Biochemist: The target is cellulose synthase, with this sequence: MSKQKLTILQVVPRGGISKRTNQPWEIHTAQCVLEQETSEGKQILVGTINLPNALKDSAPGDYLAEFALQQSMEGKLEPRIVSLVPFGRPTAKPAANANA

The starting minibinder is: QSRAEIMREFRKYMKEFRELLKKRKREGASKKIDKKLKEAAEDLINVDADYLTESDINEPLKFVQ

This is the structural model for those sequences.
Amino acid sequence: MSKQKLTILQVVPRGGISKRTNQPWEIHTAQCVLEQETSEGKQILVGTINLPNALKDSAPGDYLAEFALQQSMEGKLEPRIVSLVPFGRPTAKPAANANA
Amino acid sequence: QSRAEIMREFRKYMKEFRELLKKRKREGASKKIDKKLKEAAEDLINVDADYLTESDINEPLKFVQ
Repeated sequence: MSKQKLTILQVVPRGGISKRTNQPWEIHTAQCVLEQETSEGKQILVGTINLPNALKDSAPGDYLAEFALQQSMEGKLEPRIVSLVPFGRPTAKPAANANA
Repeated sequence: QSRAEIMREFRKYMKEFRELLKKRKREGASKKIDKKLKEAAEDLINVDADYLTESDINEPLKFVQ
């Protein structure tokens, strides 16, 4: 599956402590805009998707996102973000001082 | 923890959560029922956040706010 343009507008953290395990839990919901090409042209989808824990610290911005299907506990196939690559961002730290 | 064990724990807590929802629908909302719903929802989400999809947690998330 090719990568798709995903704009993260905001990441909203939610959390608490499970009384069963006495362990913290967290969910990071990205409010985002997904751009897709269709047979009818470009389509813009606005919505939310929860970030995997490895991507929880993603800043708002433009990304090339890769999705995979994940099986829900009841058997449905649902999209899951597996990678986010910042779109158009400069490389390595020496190049960062030219970022302006 | 294996995926099968995670699924078994999730199904156990989802059953408890759904039973509380049915009780809430029959008897009306109350502080006691909503507290139990919040606790059950947190146990459900804690099973393994990376293994849960949007549809697994959408309704439980309404009760952890």

Structural biologist: Every structure and outcome here is a prediction, with no measured affinity behind it.

Biochemist: What happens with methionine in place of the binder's Arg3 and phenylalanine in place of its Leu61?

Structural biologist: The pair is predicted to destabilize the complex. In helix 1, Arg3 hydrogen-bonds to target Gln71, while Leu61 in helix 3 rests against target Arg14. The variant cannot be placed reliably, and neither mutation can be blamed alone.

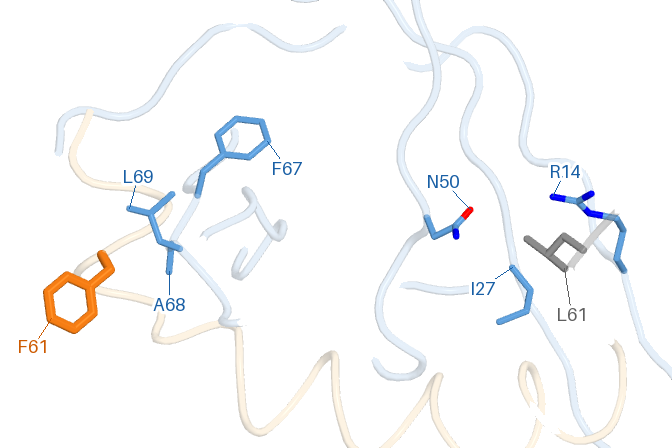
Phenylalanine (orange) in place of Leu61 (gray), overlaid on the starting pose, with target residues including Arg14 and Ile27 in blue. Here and below, any dashes link polar atoms that lie close in one sampled model; the text goes by what most predictions agree on, which may be fewer bonds.

Biochemist: And serine in place of Tyr51?

Structural biologist: That is predicted to stabilize the complex, so this variant becomes the parent for further mutations. Either side chain in this binder loop only grazes target Gln70 and Met73, leaving no clear local explanation. Elsewhere, target Lys19 gains a salt bridge with binder Glu39, but also a like-charged neighbor in binder Lys35.

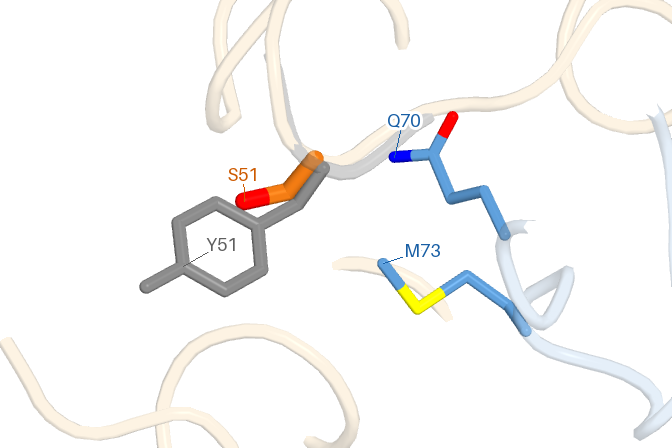
Serine in place of Tyr51, with target Gln70 and Met73.

Biochemist: What about methionine in place of Arg11?

Structural biologist: The prediction is a destabilized complex. Arg11, in helix 1, brushes target Met73, whereas methionine brushes target Ile44 with the binder docked differently. Such faint contacts don't explain the change.

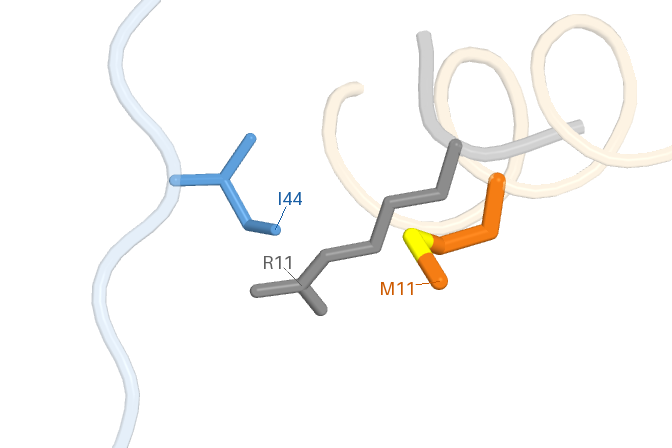
Methionine in place of Arg11, with the parent overlaid on the new pose near target Ile44.

Biochemist: Leucine in place of Asp56?

Structural biologist: It is predicted to destabilize the complex greatly, leaving no dependable pose. Asp56, in helix 3, lies against target Ser72 and Met73 and hydrogen-bonds to the latter's backbone. Leucine's side chain cannot make that bond, which may be the cost.

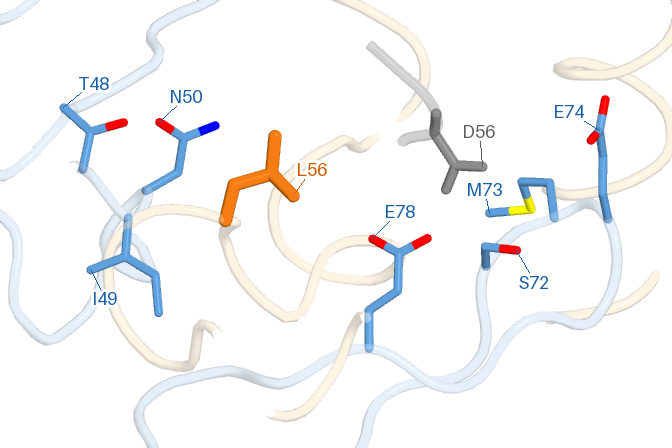
Leucine in place of Asp56, on the parent's pose near target Ser72 and Met73.

Biochemist: How does tryptophan in place of Glu42 fare?

Structural biologist: It is expected to destabilize the complex. From helix 2, glutamate contacts target Trp25, and tryptophan reaches Ser18 and Lys19 as well. The wider contact doesn't explain the loss, though removing an acid near that lysine might.

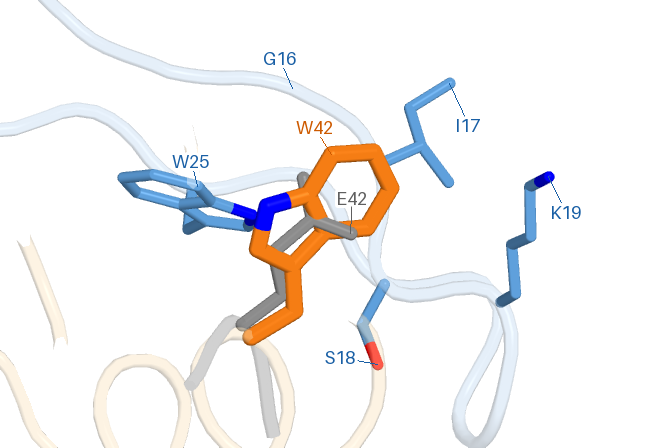
Tryptophan in place of Glu42, with target Ser18, Lys19 and Trp25.

Biochemist: Arginine in place of Ser55?

Structural biologist: Destabilization is predicted. Ser55, in helix 3, hydrogen-bonds to target Glu78 through both backbone and side chain. Arginine keeps the backbone bond and forms a salt bridge, but that may not repay the cost of ordering a long, flexible side chain.

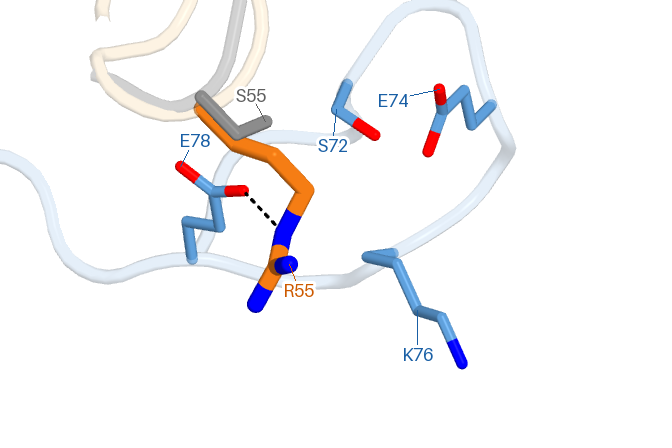
Arginine in place of Ser55, with target Lys76 and Glu78.

Biochemist: And phenylalanine in place of Ile45?

Structural biologist: This is predicted to destabilize the complex severely. Ile45, in helix 2, sits on a hydrophobic patch formed by target Trp25 and Ile27. The variant has no trustworthy pose, perhaps because a flat ring fits there less well than a branched chain.

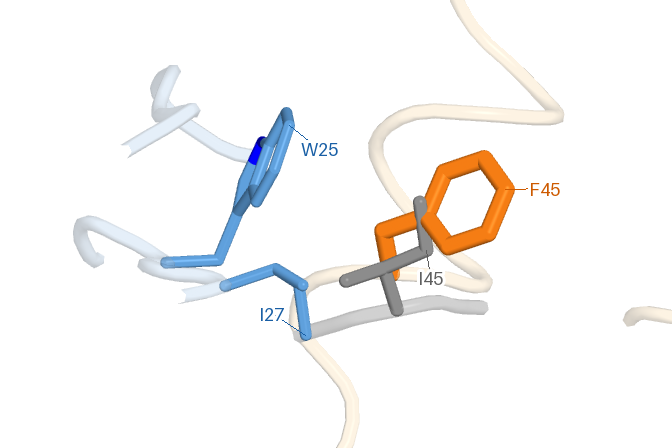
Phenylalanine in place of Ile45, on the parent's pose near target Trp25 and Ile27.

Biochemist: What about alanine in place of Asn46?

Structural biologist: The mutation is predicted to stabilize the complex and joins Ser51 in the parent. Asparagine, in helix 2, touches target Ser18 and hydrogen-bonds to Thr21, while alanine settles against target Gln23 and Trp25. A methyl group may suit that ring better and is cheaper to strip of water. Packing also changes elsewhere, with binder Met14 now meeting target Met73.

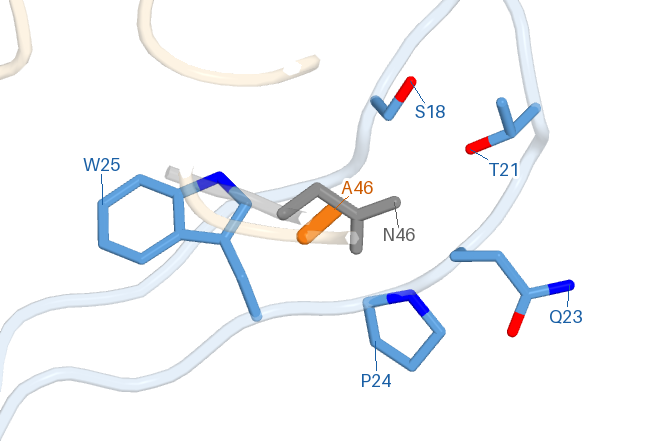
Alanine in place of Asn46, with target Ser18, Thr21, Gln23 and Trp25.

Biochemist: Glutamate in place of Asp43, together with arginine in place of Ser55?

Structural biologist: Together they are predicted to destabilize the complex. In helix 2, glutamate keeps aspartate's hydrogen bond to target Ser18 and reaches the Lys19 backbone, but loses the salt bridge to Arg20. Binder Arg55 again pairs with target Glu78. Since it is unfavorable alone in the earlier parent, glutamate's share is uncertain.

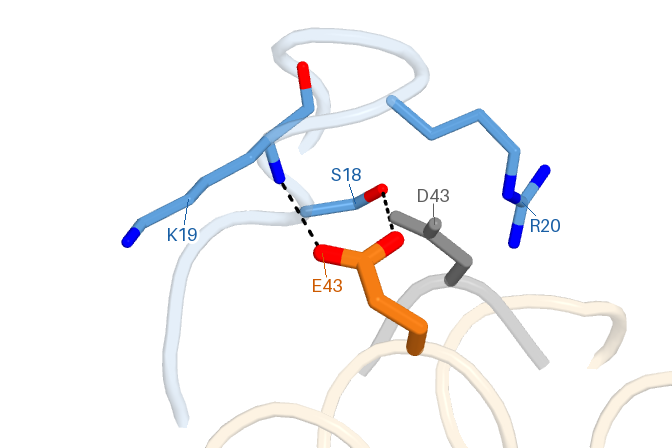
Glutamate in place of Asp43, with target Ser18, Lys19 and Arg20.

Biochemist: Glutamine in place of Leu52?

Structural biologist: A large destabilization is predicted, with no convincing placement of the binder. In this parent, the loop leucine only skims target Gln70 and Met73, so contacts don't account for it. It might help shape the binder's own loop.

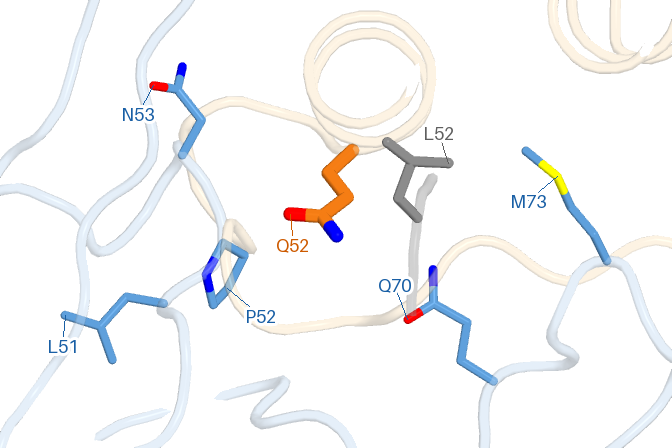
Glutamine in place of Leu52, on the parent's pose near target Gln70 and Met73.

Biochemist: With Ala46 present, what does phenylalanine in place of Ile45 do?

Structural biologist: Again it is predicted to destabilize the complex greatly. Isoleucine's fit against target Trp25 and Ile27 gives way to an uncertain pose, so the smaller neighbor offers no rescue.

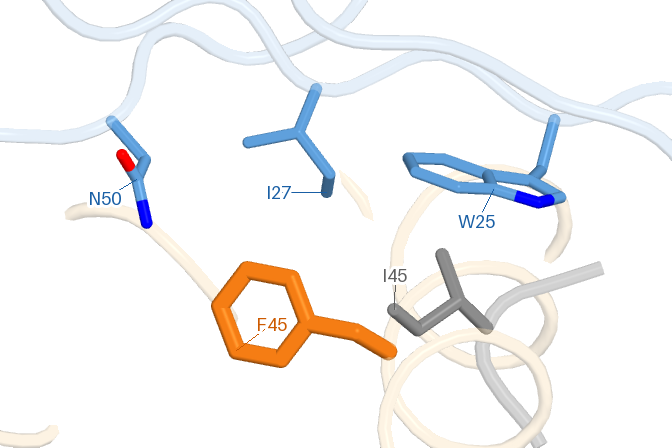
Phenylalanine in place of Ile45, on the parent's pose near target Trp25, Ile27 and Asn50.

Biochemist: And tryptophan in place of Ile45?

Structural biologist: It too is predicted to destabilize the complex, though less than phenylalanine. It retains contact with target Trp25 and Ile27, while binder Glu39 loses its salt bridge to target Lys19. Because the larger ring does less harm, shape probably matters more than bulk alone.

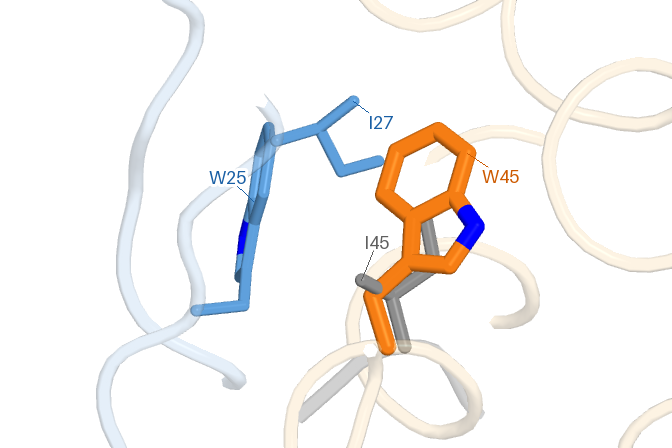
Tryptophan in place of Ile45, with target Trp25 and Ile27.

Biochemist: Threonine in place of Ala46, plus serine in place of Thr53?

Structural biologist: The combination is expected to destabilize the complex. Binder Thr46 still touches target Gln23 but loses Trp25. In the binder's loop, Ser53 still hydrogen-bonds to target Glu78 but no longer packs against it. Either loss could contribute.

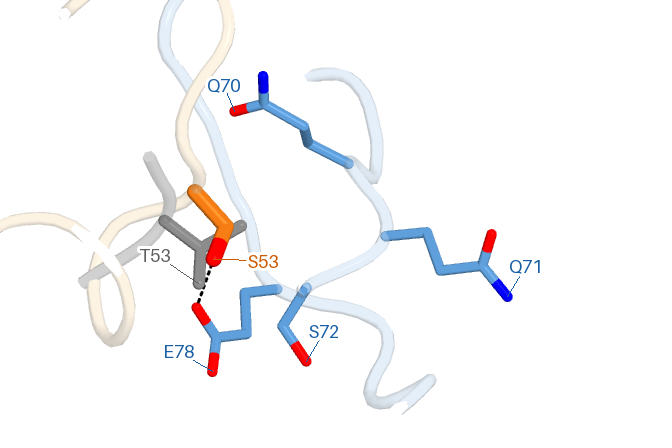
Serine in place of Thr53, with target Gln70, Ser72 and Glu78.

Biochemist: What about leucine in place of Thr53?

Structural biologist: That is predicted to destabilize the complex sharply, and no reliable pose emerges. Threonine nestles among target Gln70, Ser72 and Glu78, hydrogen-bonding to the last. Leucine is larger and lacks a hydroxyl, probably a poor match for this polar spot.

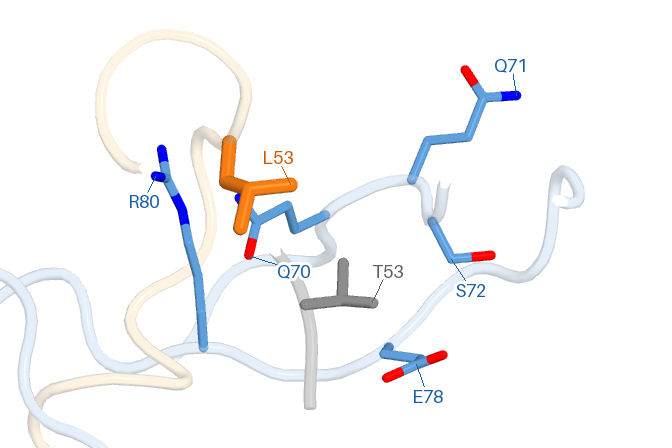
Leucine in place of Thr53, on the parent's pose near target Gln70, Ser72 and Glu78.

Biochemist: Tyrosine in place of Asp43?

Structural biologist: Strong destabilization is the prediction, with the binder's position unresolved. Aspartate hydrogen-bonds to target Ser18 and pairs with Arg20. A bulky, neutral ring cannot supply that charge and may crowd the site.

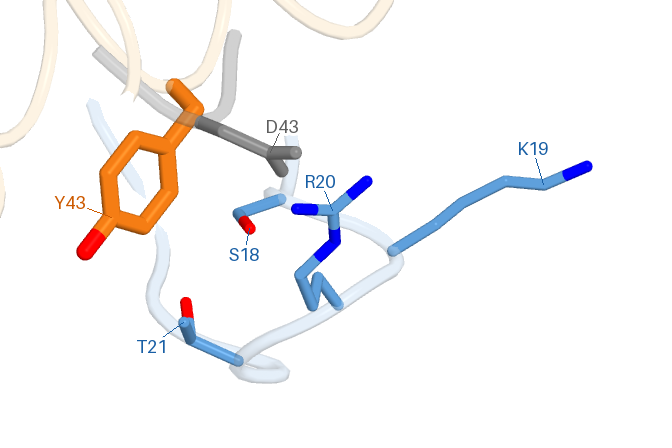
Tyrosine in place of Asp43, on the parent's pose near target Ser18 and Arg20.

Biochemist: Leucine in place of Phe10, with glutamate in place of Asp56?

Structural biologist: These are predicted to stabilize the complex greatly, and both enter the parent. In helix 1, leucine contacts target Met73 as phenylalanine does. Glutamate keeps the contact with target Ser72 and the bond to the Met73 backbone, but stops packing against that methionine, which binder Arg11 now meets. Binder Leu52 also gains a backbone hydrogen bond to target Gln70 as binder Ser51 loses one. The region may seat better, but this variant cannot divide the credit.

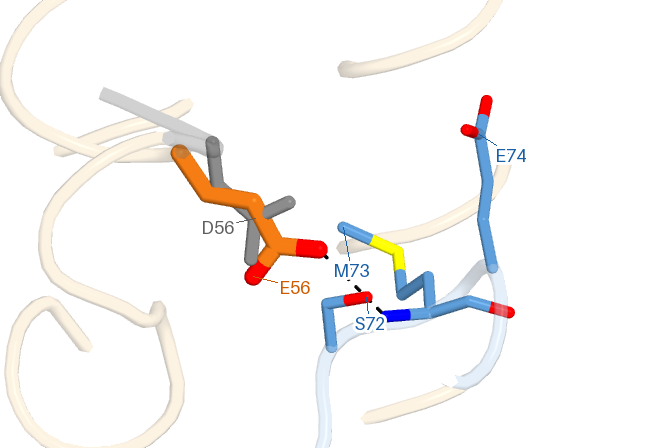
Glutamate in place of Asp56, with target Ser72, Met73 and Glu74.

Biochemist: And aspartate in place of Glu56, keeping Leu10?

Structural biologist: The reversal is predicted to destabilize the complex greatly. Aspartate makes no lasting target contact, the binder shifts, and its Leu10 and Arg11 leave target Met73. Alongside Leu10, glutamate's extra reach seems necessary for the backbone bond, although aspartate makes it in earlier designs with Phe10.

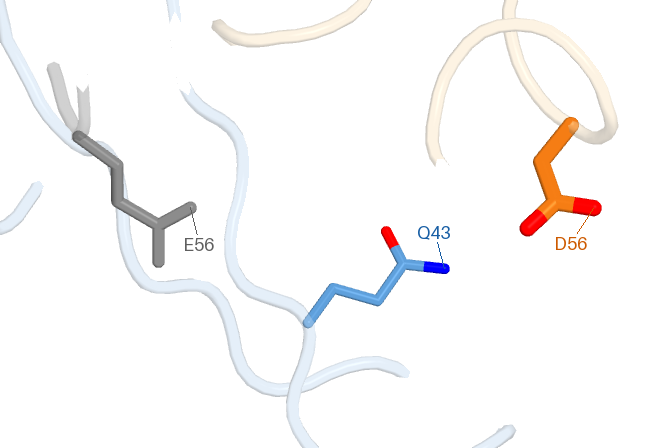
Aspartate in place of Glu56, with the parent overlaid on the new pose near target Gln43.

Biochemist: Which variant is best overall?

Structural biologist: The one carrying Leu10, Ala46, Ser51 and Glu56, whose complex is predicted to be far more stable than the starting one: QSRAEIMRELRKYMKEFRELLKKRKREGASKKIDKKLKEAAEDLIAVDADSLTESEINEPLKFVQ

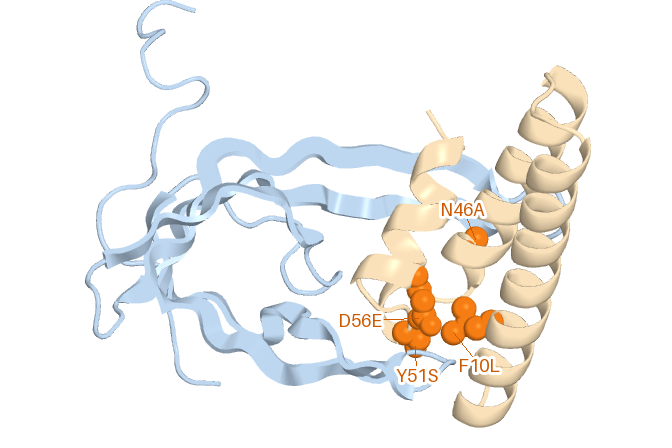
The final complex, with the target pale blue, the binder pale orange and side chains that differ from the start as orange spheres.

Biochemist: So what does this target want from a binder?

Structural biologist: The predictions favor compact hydrophobic side chains around target Trp25: isoleucine at binder position 45, which also covers target Ile27, and alanine at 46. They favor aspartate at 43 for target Ser18 and Arg20, and small hydroxyl residues, threonine at 53 and serine at 55, for target Glu78. At target Met73, they favor glutamate at binder position 56 bonding to the backbone, combined with packing from leucine at 10. In the binder's loop, they prefer serine at 51 and leucine at 52, for less evident reasons.

They disfavor aromatic replacements at 42, 43 and 45, leucine at the hydrogen-bonding positions 53 and 56, arginine at 55, methionine at 11, and shortening Glu56 when Leu10 is present. Added contact, even a new salt bridge, does not by itself improve predicted binding.